The starting design is a 79-residue minibinder that lays two helices against its target, a bacterial four helix bundle protein.

Target: MAHYNSFEDLEIYKQSIIFCDEVWNIIINTSLSKDYKLREQLNGSSGSVMDNISEGFGRGGNKEFIMFLGFSRGSCCESKSQLLRCYRRKHIDKDTYQKLNSQAEELINQLSKFINYLKSSKRKGSKFD

Starting binder: SSSDDEEDEAKAKLYAESLRFLHKLIKEVRAAPDRNSPASKAKLQALKNNFRYAARLYRYFSRTGKYEGEVRRLEREVR

Here is the predicted structure of the unmutated complex.
């Protein structure tokens, strides 16, 4: 009987915290700190990954949760684009870019799986070909 | 194929519905007594970002343009 009393218990939320912490680390510890527009975009998109998970959970409906999880997944995609720009502008090295990009990809995968889980538990007897 | 277009149009309808819901939430935040607090301003910006994303997906999937007039009106009101 796995049962989530709070969004802090969700594995995808815990993973989003780690991602946000690592994004913040590159913002303050690299030349990204001086690229004001890009740092603001990346800080916003990475924070939205966390915030959309918590917002969706707090609304209490499966449909609303699925919608906000989709927004969280979109924020991961935005972060990936912005991380590539960080690398291309030489703010972070290739190893750092690959690490953060892989974390965003893992979040996308886990969010997609969780969305599919929620859709399945809501619907019975879906037809396939 | 027509079956792919039909599936895409169903997704477009879903995102149009999401835009209506997000518009309602934005109106609620704008009308709240604490609308000028830093927390409310941050929430408003997050909702507008989600709205913008859903609008892009609506257009990606739309095949008929059935909801375009409504979506443009909602975009003006959210702005």
């Amino acid at each position: 009987m796995a049962h989530y009393n709070s969004f802090e218990d969700l594995e995808i939320y815990k993973q989003s915290i780690i991602f946000c912490d690592e994004v913040w680390n590159i913002i303050i510890n690299t030349s990204l700190s001086k690229d004001y527009k890009l740092r603001e975009q990346l800080n916003g998109s990475s924070g939205s990954v966390m915030d959309n998970i918590s917002e969706g959970f707090g609304r209490g409906g499966n449909k609303e949760f699925i919608m906000f999880l989709g927004f969280s997944r979109g924020s991961c995609c935005e972060s990936k684009s912005q991380l590539l720009r960080c690398y291309r502008r030489k703010h972070i090295d290739k190893d750092t870019y690959q690490k953060l990009n892989s974390q965003a990809e893992e979040l996308i995968n886990q969010l997609s799986k969780f969305i599919n889980y929620l859709k399945s538990s809501k619907r019975k007897g879906s037809k396939f070909d | 194929s027509s079956s792919d277009d039909e599936e895409d149009e169903a997704k477009a309808k879903l995102y149009a519905e999401s835009l209506r819901f997000l518009h309602k939430l934005i109106k609620e935040v704008r009308a709240a007594p604490d609308r000028n607090s830093p927390a409310s301003k941050a929430k408003l910006q997050a909702l507008k970002n989600n709205f913008r994303y859903a609008a892009r997906l609506y257009r990606y999937f739309s095949r008929t343009g059935k909801y375009e007039g409504e979506v443009r009106r909602l975009e003006r009101e959210v702005r």

From the binder's first helix, Ser18 and Phe21 rest on target Met67, Phe21 also meets target Glu64, and Leu25 lies against target Arg59. Binder Leu22 joins Asn50, Tyr53 and Ala54 from the second helix around target Phe71. Asn50 also hydrogen-bonds to target Asn52, while Tyr53 reaches target Gly74.

All structures and outcomes here come from computation, not experiment. Each step makes its swaps on the baseline, the best design so far.

Q: With leucine 22 to methionine and asparagine 50 to tyrosine, is predicted binding tighter, looser or the same?

A: Looser. Both original residues touch target Phe71, and Asn50 bonds to target Asn52. The variant has no reliable modelled pose, so crowding around the ring is only a guess, and neither swap can be singled out.

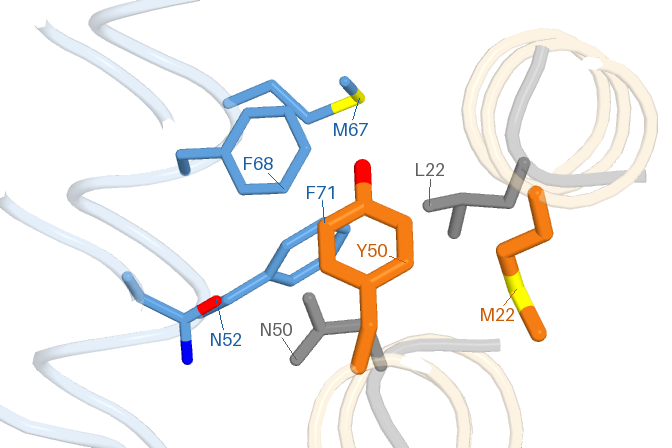
Leucine 22 to methionine and asparagine 50 to tyrosine, overlaid on the baseline pose, with old side chains gray, new ones orange, and target Asn52, Met67, Phe68 and Phe71 blue. Each close-up shows one of several predicted models, with close polar atoms joined by dashes; a bond that most other predictions lack is treated as absent in the text.

Q: Would phenylalanine 21 to valine plus asparagine 50 to isoleucine bind less well than the baseline?

A: Yes, less well, by prediction. The complex cannot be placed with confidence. Isoleucine cannot make the side-chain hydrogen bond to target Asn52, which may matter, though the swap at binder position 21 could also contribute.

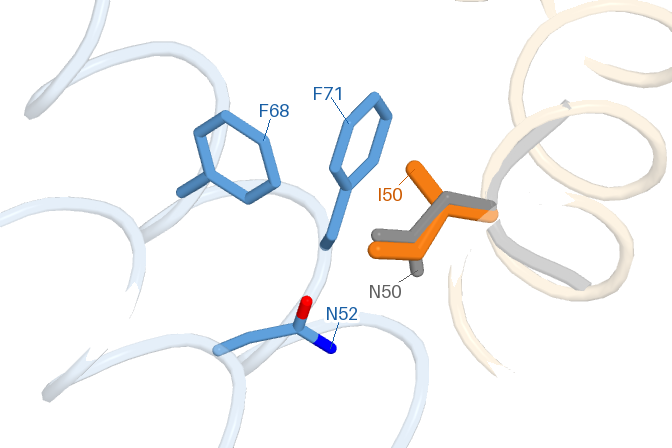
Asparagine 50 to isoleucine, overlaid on the baseline pose beside target Asn52, Phe68 and Phe71.

Q: Does alanine 46 to arginine make this a weaker binder?

A: No, it is predicted to be a far stronger one. Ala46, on the binder's second helix, has no steady contact. Arginine lies along target Ser48, Asp51, Asn52 and Glu55, hydrogen-bonding to Asn52 and forming a salt bridge with Glu55. A long, positive side chain appears well matched to this polar, acidic patch. The variant becomes the baseline.

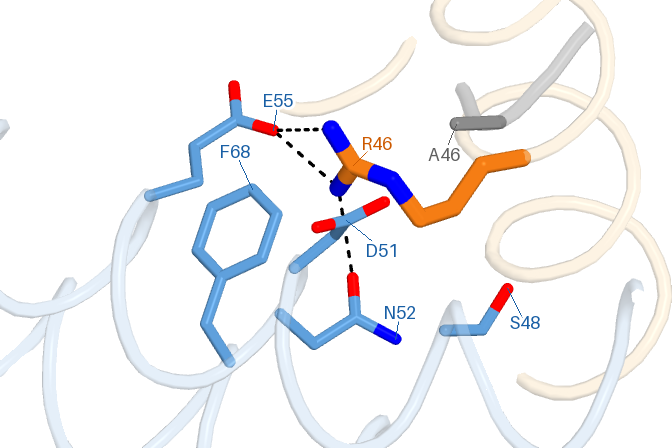
Alanine 46 to arginine, with target Ser48, Asp51, Asn52 and Glu55.

Q: How should leucine 22 to arginine with arginine 46 to lysine affect complex formation?

A: It is predicted to be strongly disfavoured, and no dependable pose emerges. One swap puts a charge where leucine met target Phe71; the other keeps its charge but gives up arginine's broad hydrogen-bonding tip. Either could be costly.

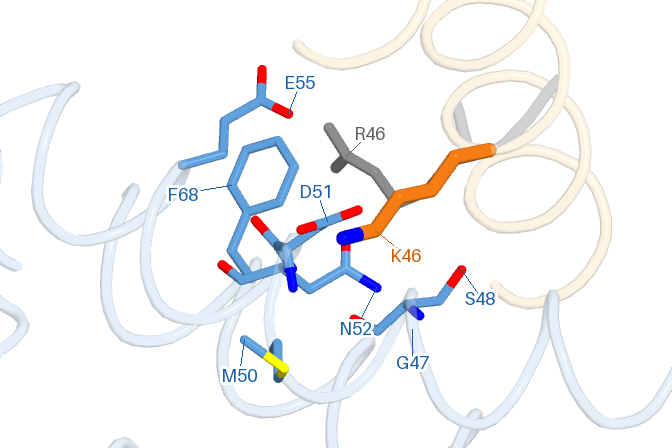
Arginine 46 to lysine, overlaid on the baseline pose near target Ser48, Asp51, Asn52 and Glu55.

Q: Is tyrosine 53 to arginine affinity-enhancing, affinity-reducing or neutral?

A: Sharply affinity-reducing in the model. Arginine gains a salt bridge with target Glu78 and a hydrogen bond to the backbone of target Gly74, but leaves target Phe71. Binder Glu17 also loses its salt bridge to target Lys63, and binder Arg46 its bond to target Asn52. The new polar contacts apparently cannot repay these losses.

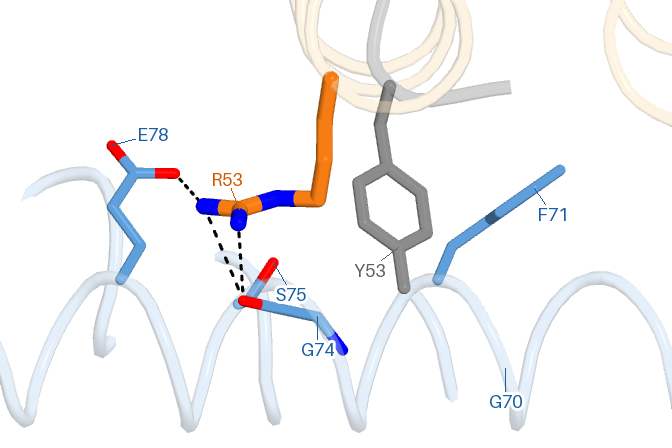
Tyrosine 53 to arginine, with target Phe71, Gly74 and Glu78.

Q: What happens to affinity with arginine 46 to asparagine and leucine 47 to alanine?

A: Predicted affinity falls. Asparagine hydrogen-bonds to target Ser48 and Asn52 but cannot form the salt bridge to Glu55, and alanine gives up leucine's contact with target Phe68. Binder Leu25 and Ala54 lose their packing too, although binder Phe21 picks up target Arg59. Both shortened side chains may share the cost.

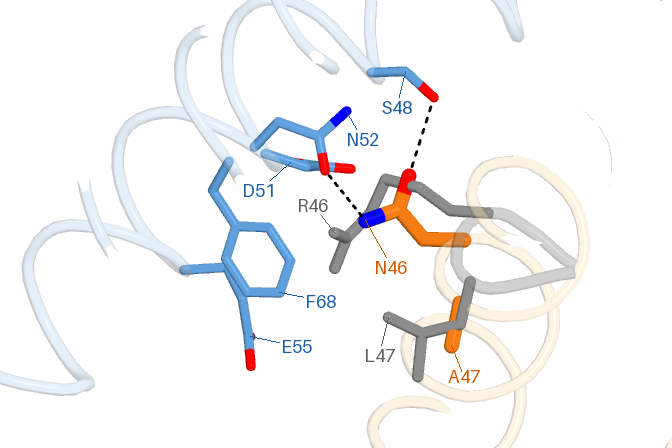
Arginine 46 to asparagine and leucine 47 to alanine, with target Ser48, Asn52, Glu55 and Phe68.

Q: What is the verdict on phenylalanine 21 to threonine: tighter, looser or the same?

A: About the same, as computed. Threonine keeps the contact with target Met67 and drops the one with target Glu64, suggesting that a large ring is dispensable here. The baseline keeps phenylalanine.

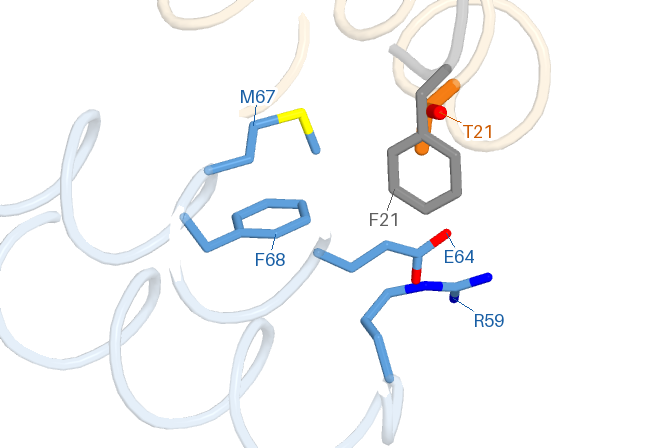
Phenylalanine 21 to threonine, with target Arg59, Glu64, Met67 and Phe68.

Q: Would asparagine 50 to tryptophan plus tyrosine 53 to phenylalanine bind less well?

A: Yes, far less well in the prediction, with no trustworthy pose. Phenylalanine removes only a hydroxyl, whereas tryptophan puts a bulky ring system where a small amide bonded to target Asn52. That makes tryptophan the likelier culprit, but the pair does not isolate it.

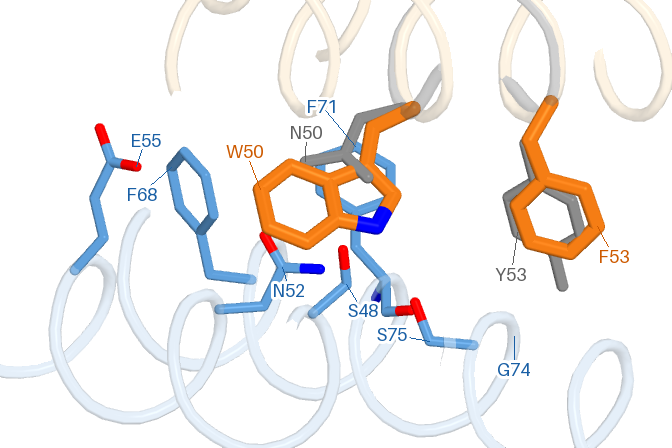
Asparagine 50 to tryptophan and tyrosine 53 to phenylalanine, overlaid on the baseline pose near target Asn52, Phe71 and Gly74.

Q: Does leucine 25 to glutamine with tyrosine 53 to leucine weaken the binder?

A: Yes, modelled binding is much weaker. Glutamine trades packing against target Arg59 and Phe68 for a hydrogen bond to Arg59, while the new leucine still meets target Phe71 and Gly74. Binder Arg56 gains a salt bridge to target Glu78, but binder Glu17 and Lys43 lose theirs, and binder Arg46 leaves target Ser48. Uncovering Phe68 may be part of the cost.

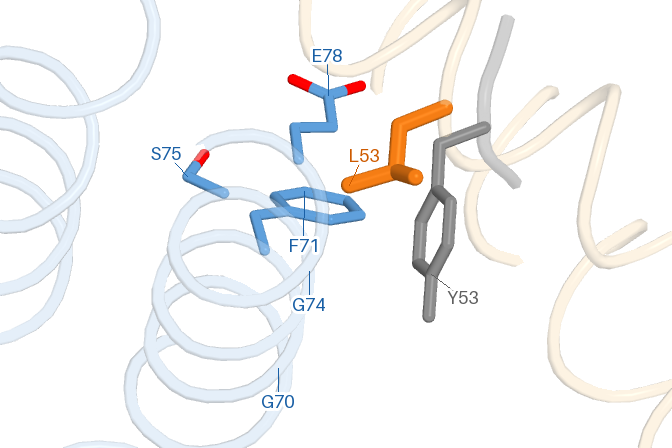
Tyrosine 53 to leucine, with target Phe71, Gly74 and Glu78.

Q: What should glutamate 6 to aspartate do to complex formation?

A: It is predicted to leave it essentially unaffected. Neither side chain makes steady target contact from this spot early in the binder's first helix, and the charge is conserved. The swap is not kept.

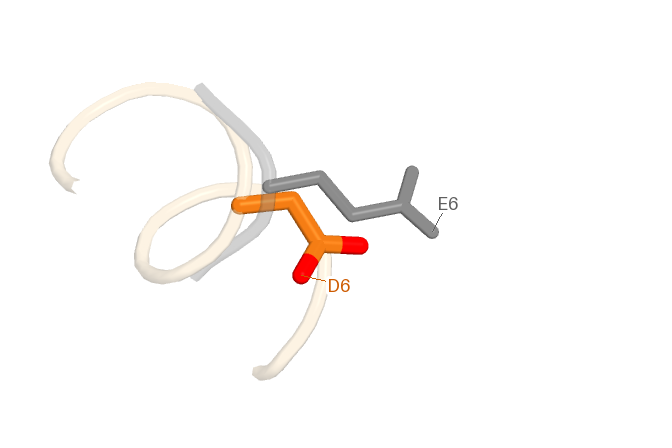
Glutamate 6 to aspartate, with no target residue close enough to draw.

Q: Does leucine 25 to aspartate with tyrosine 53 to valine count as affinity-enhancing, affinity-reducing or neutral?

A: Strongly affinity-reducing, by prediction. The pose is too uncertain to read contacts from. Plausibly, aspartate is a poor neighbour for target Phe68, and valine is too short to span target Phe71 and Gly74.

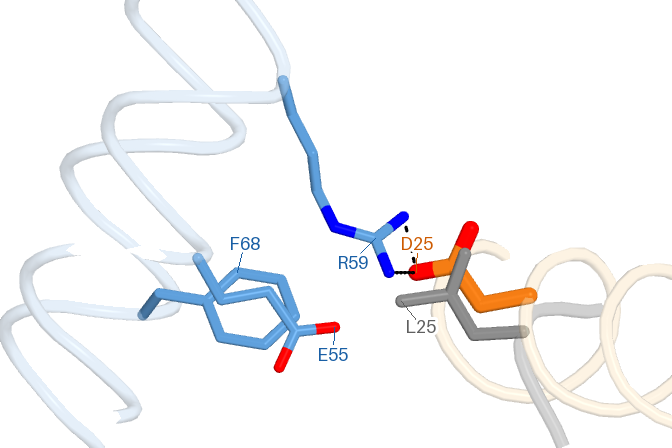
Leucine 25 to aspartate, with target Glu55, Arg59 and Phe68.

Q: How does affinity respond to leucine 25 to isoleucine and tyrosine 53 to methionine?

A: Computed affinity rises. Isoleucine keeps the contacts with target Arg59 and Phe68, methionine keeps those with target Phe71 and Gly74, and binder Phe21 now reaches Arg59 as well. Such similar contacts explain little, though the nonpolar shapes may fit more snugly. Both swaps enter the baseline, alongside Arg46.

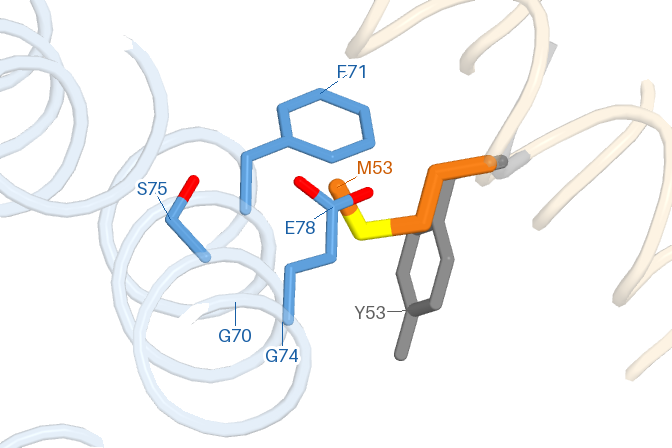
Tyrosine 53 to methionine, with target Phe71, Gly74 and Ser75.

Q: Is binding tighter, looser or the same after leucine 22 to phenylalanine and alanine 54 to tyrosine?

A: Far looser, the model predicts. Both binder positions already touch target Phe71, so two added rings may overfill the space. Without a credible pose, that remains an inference.

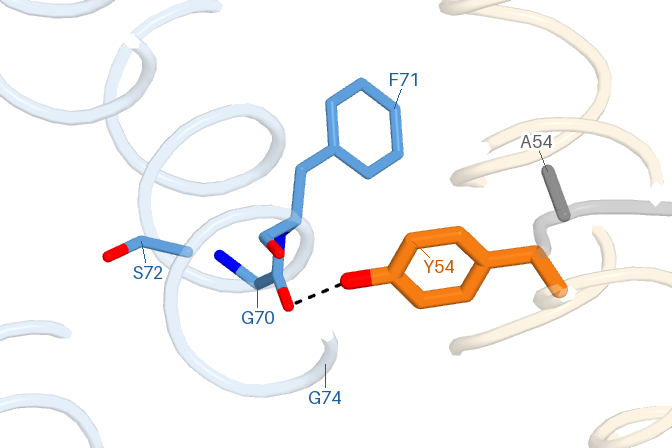
Alanine 54 to tyrosine, with target Gly70, Phe71, Ser72 and Gly74.

Q: Would the methionine 53 to leucine variant bind less well than the baseline?

A: Yes, it is expected to bind less well. Leucine stays on target Phe71 but, in this background, misses target Gly74. Glycine leaves a shallow spot on a helix, which the longer, flexible methionine may cover more easily.

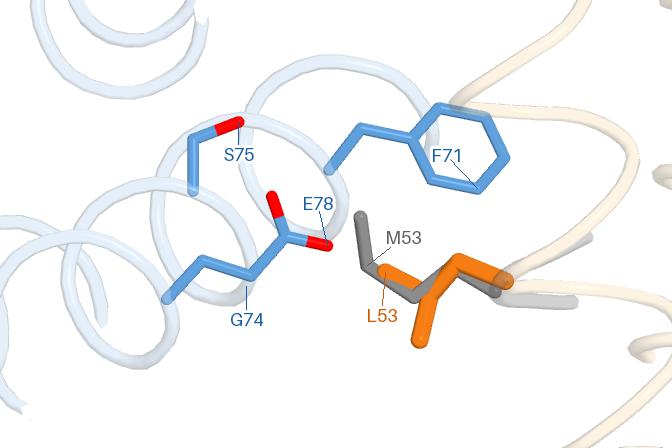
Methionine 53 to leucine, with target Phe71 and Gly74.

Q: Does methionine 53 to serine give a weaker binder?

A: Yes, weaker by prediction. Small, polar serine has no lasting contact with the target. Elsewhere, binder Leu22 gains target Met67, and binder Glu28 pairs with target Arg59 as binder Phe21 leaves it. These shifts seemingly fail to replace methionine's packing.

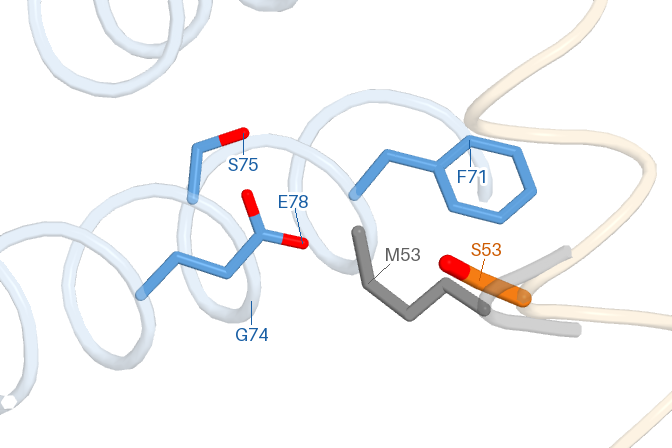
Methionine 53 to serine, with target Phe71 and Gly74.

Q: How should complex formation respond to phenylalanine 21 to threonine with lysine 43 to arginine?

A: It is predicted to be favoured. Threonine touches target Glu64 and Met67 but lets go of Arg59, and binder Leu22 gains target Met67. Like lysine, the new arginine forms a salt bridge with target Glu55 while sitting near the positive target Arg59. Threonine alone was neutral earlier, which hints at a role for arginine, but that was on a different baseline. Both swaps are carried forward.

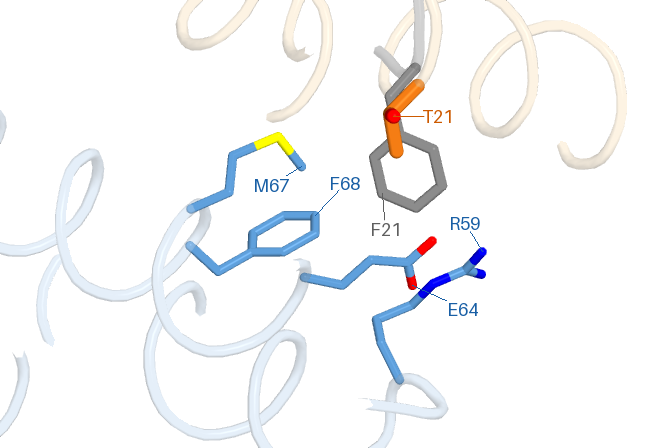
Phenylalanine 21 to threonine, with target Arg59, Glu64 and Met67.

Q: Is arginine 43 to glutamate affinity-enhancing, affinity-reducing or neutral?

A: Affinity-reducing, as modelled. Reversing the charge removes the like-charge pairing with target Arg59, but replaces the salt bridge to target Glu55 with two neighbouring acids, a likely penalty. Binder Arg46 gains a bridge to target Asp51 while losing its bond to target Asn52, and binder Glu17 parts from target Lys63.

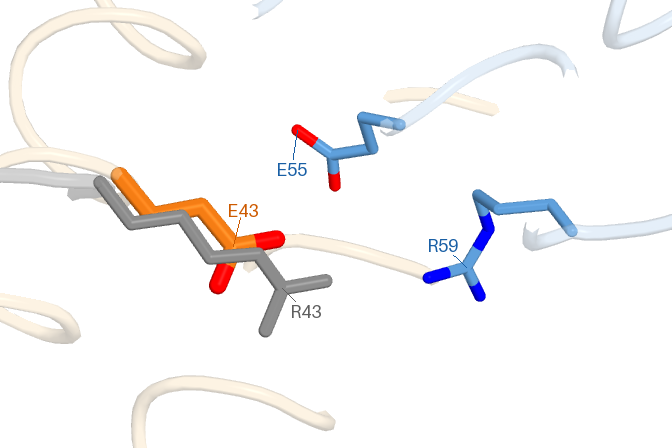
Arginine 43 to glutamate, with target Glu55 and Arg59.

Q: What happens to affinity with threonine 21 to methionine and alanine 54 to leucine?

A: Predicted affinity falls. Methionine adds contact with target Lys63, and leucine still meets target Phe71. However, binder Glu17 loses its bridge to Lys63, and binder Met53 comes off target Gly74. The larger side chains may be displacing useful neighbours, and the baseline stands.

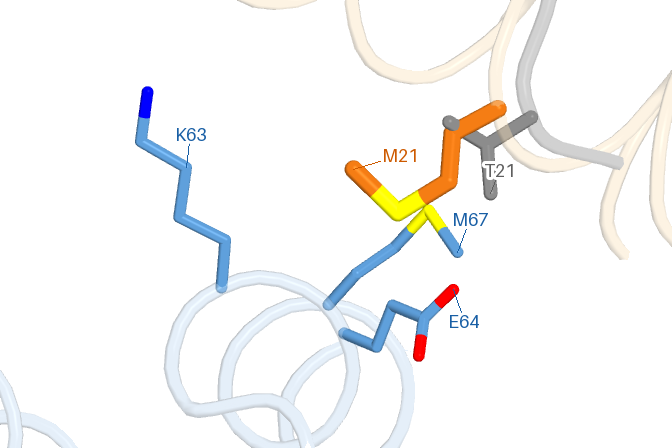
Threonine 21 to methionine, with target Lys63, Glu64 and Met67.

The best design in the series differs from the start by carrying Thr21, Ile25, Arg43, Arg46 and Met53. It is predicted to bind far better, with a confidently modelled interface.

Final binder: SSSDDEEDEAKAKLYAESLRTLHKIIKEVRAAPDRNSPASKARLQRLKNNFRMAARLYRYFSRTGKYEGEVRRLEREVR

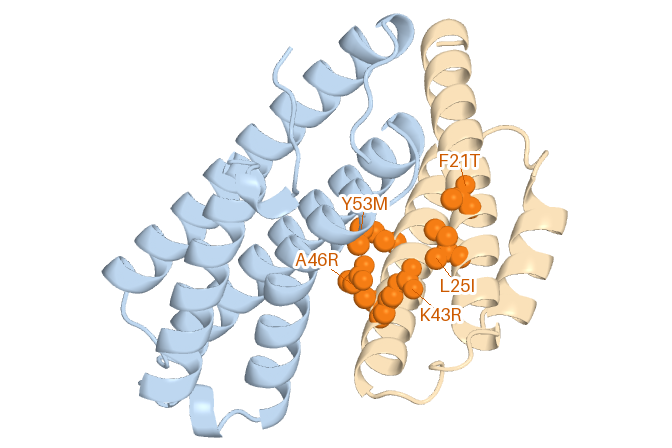
The final complex, with the target pale blue, the binder pale orange and the side chains that differ from the start as orange spheres.

Against this target, the predictions favour a nonpolar centre bordered by matched charges. Binder Leu22, Ile25, Leu47, Met53 and Ala54 cover target Met67, Phe68 and Phe71, with Ser18 and a modest Thr21 alongside. Binder position 53 does best with a long, uncharged side chain spanning target Phe71 and Gly74.

On the polar side, binder Arg46 gives the clearest predicted gain, lying across target Ser48, Asp51, Asn52 and Glu55. The favoured design also pairs binder Arg43 with target Glu55, binder Glu17 with target Lys63, and binder Asn50 with target Asn52.

The predictions argue against an acid at binder position 43 and against arginine, serine or leucine at 53. With less certainty, because these swaps came in pairs, they also discourage replacing the binder's Leu22, Arg46 or Asn50, trimming its Leu47, making position 25 polar, or adding bulk at 54.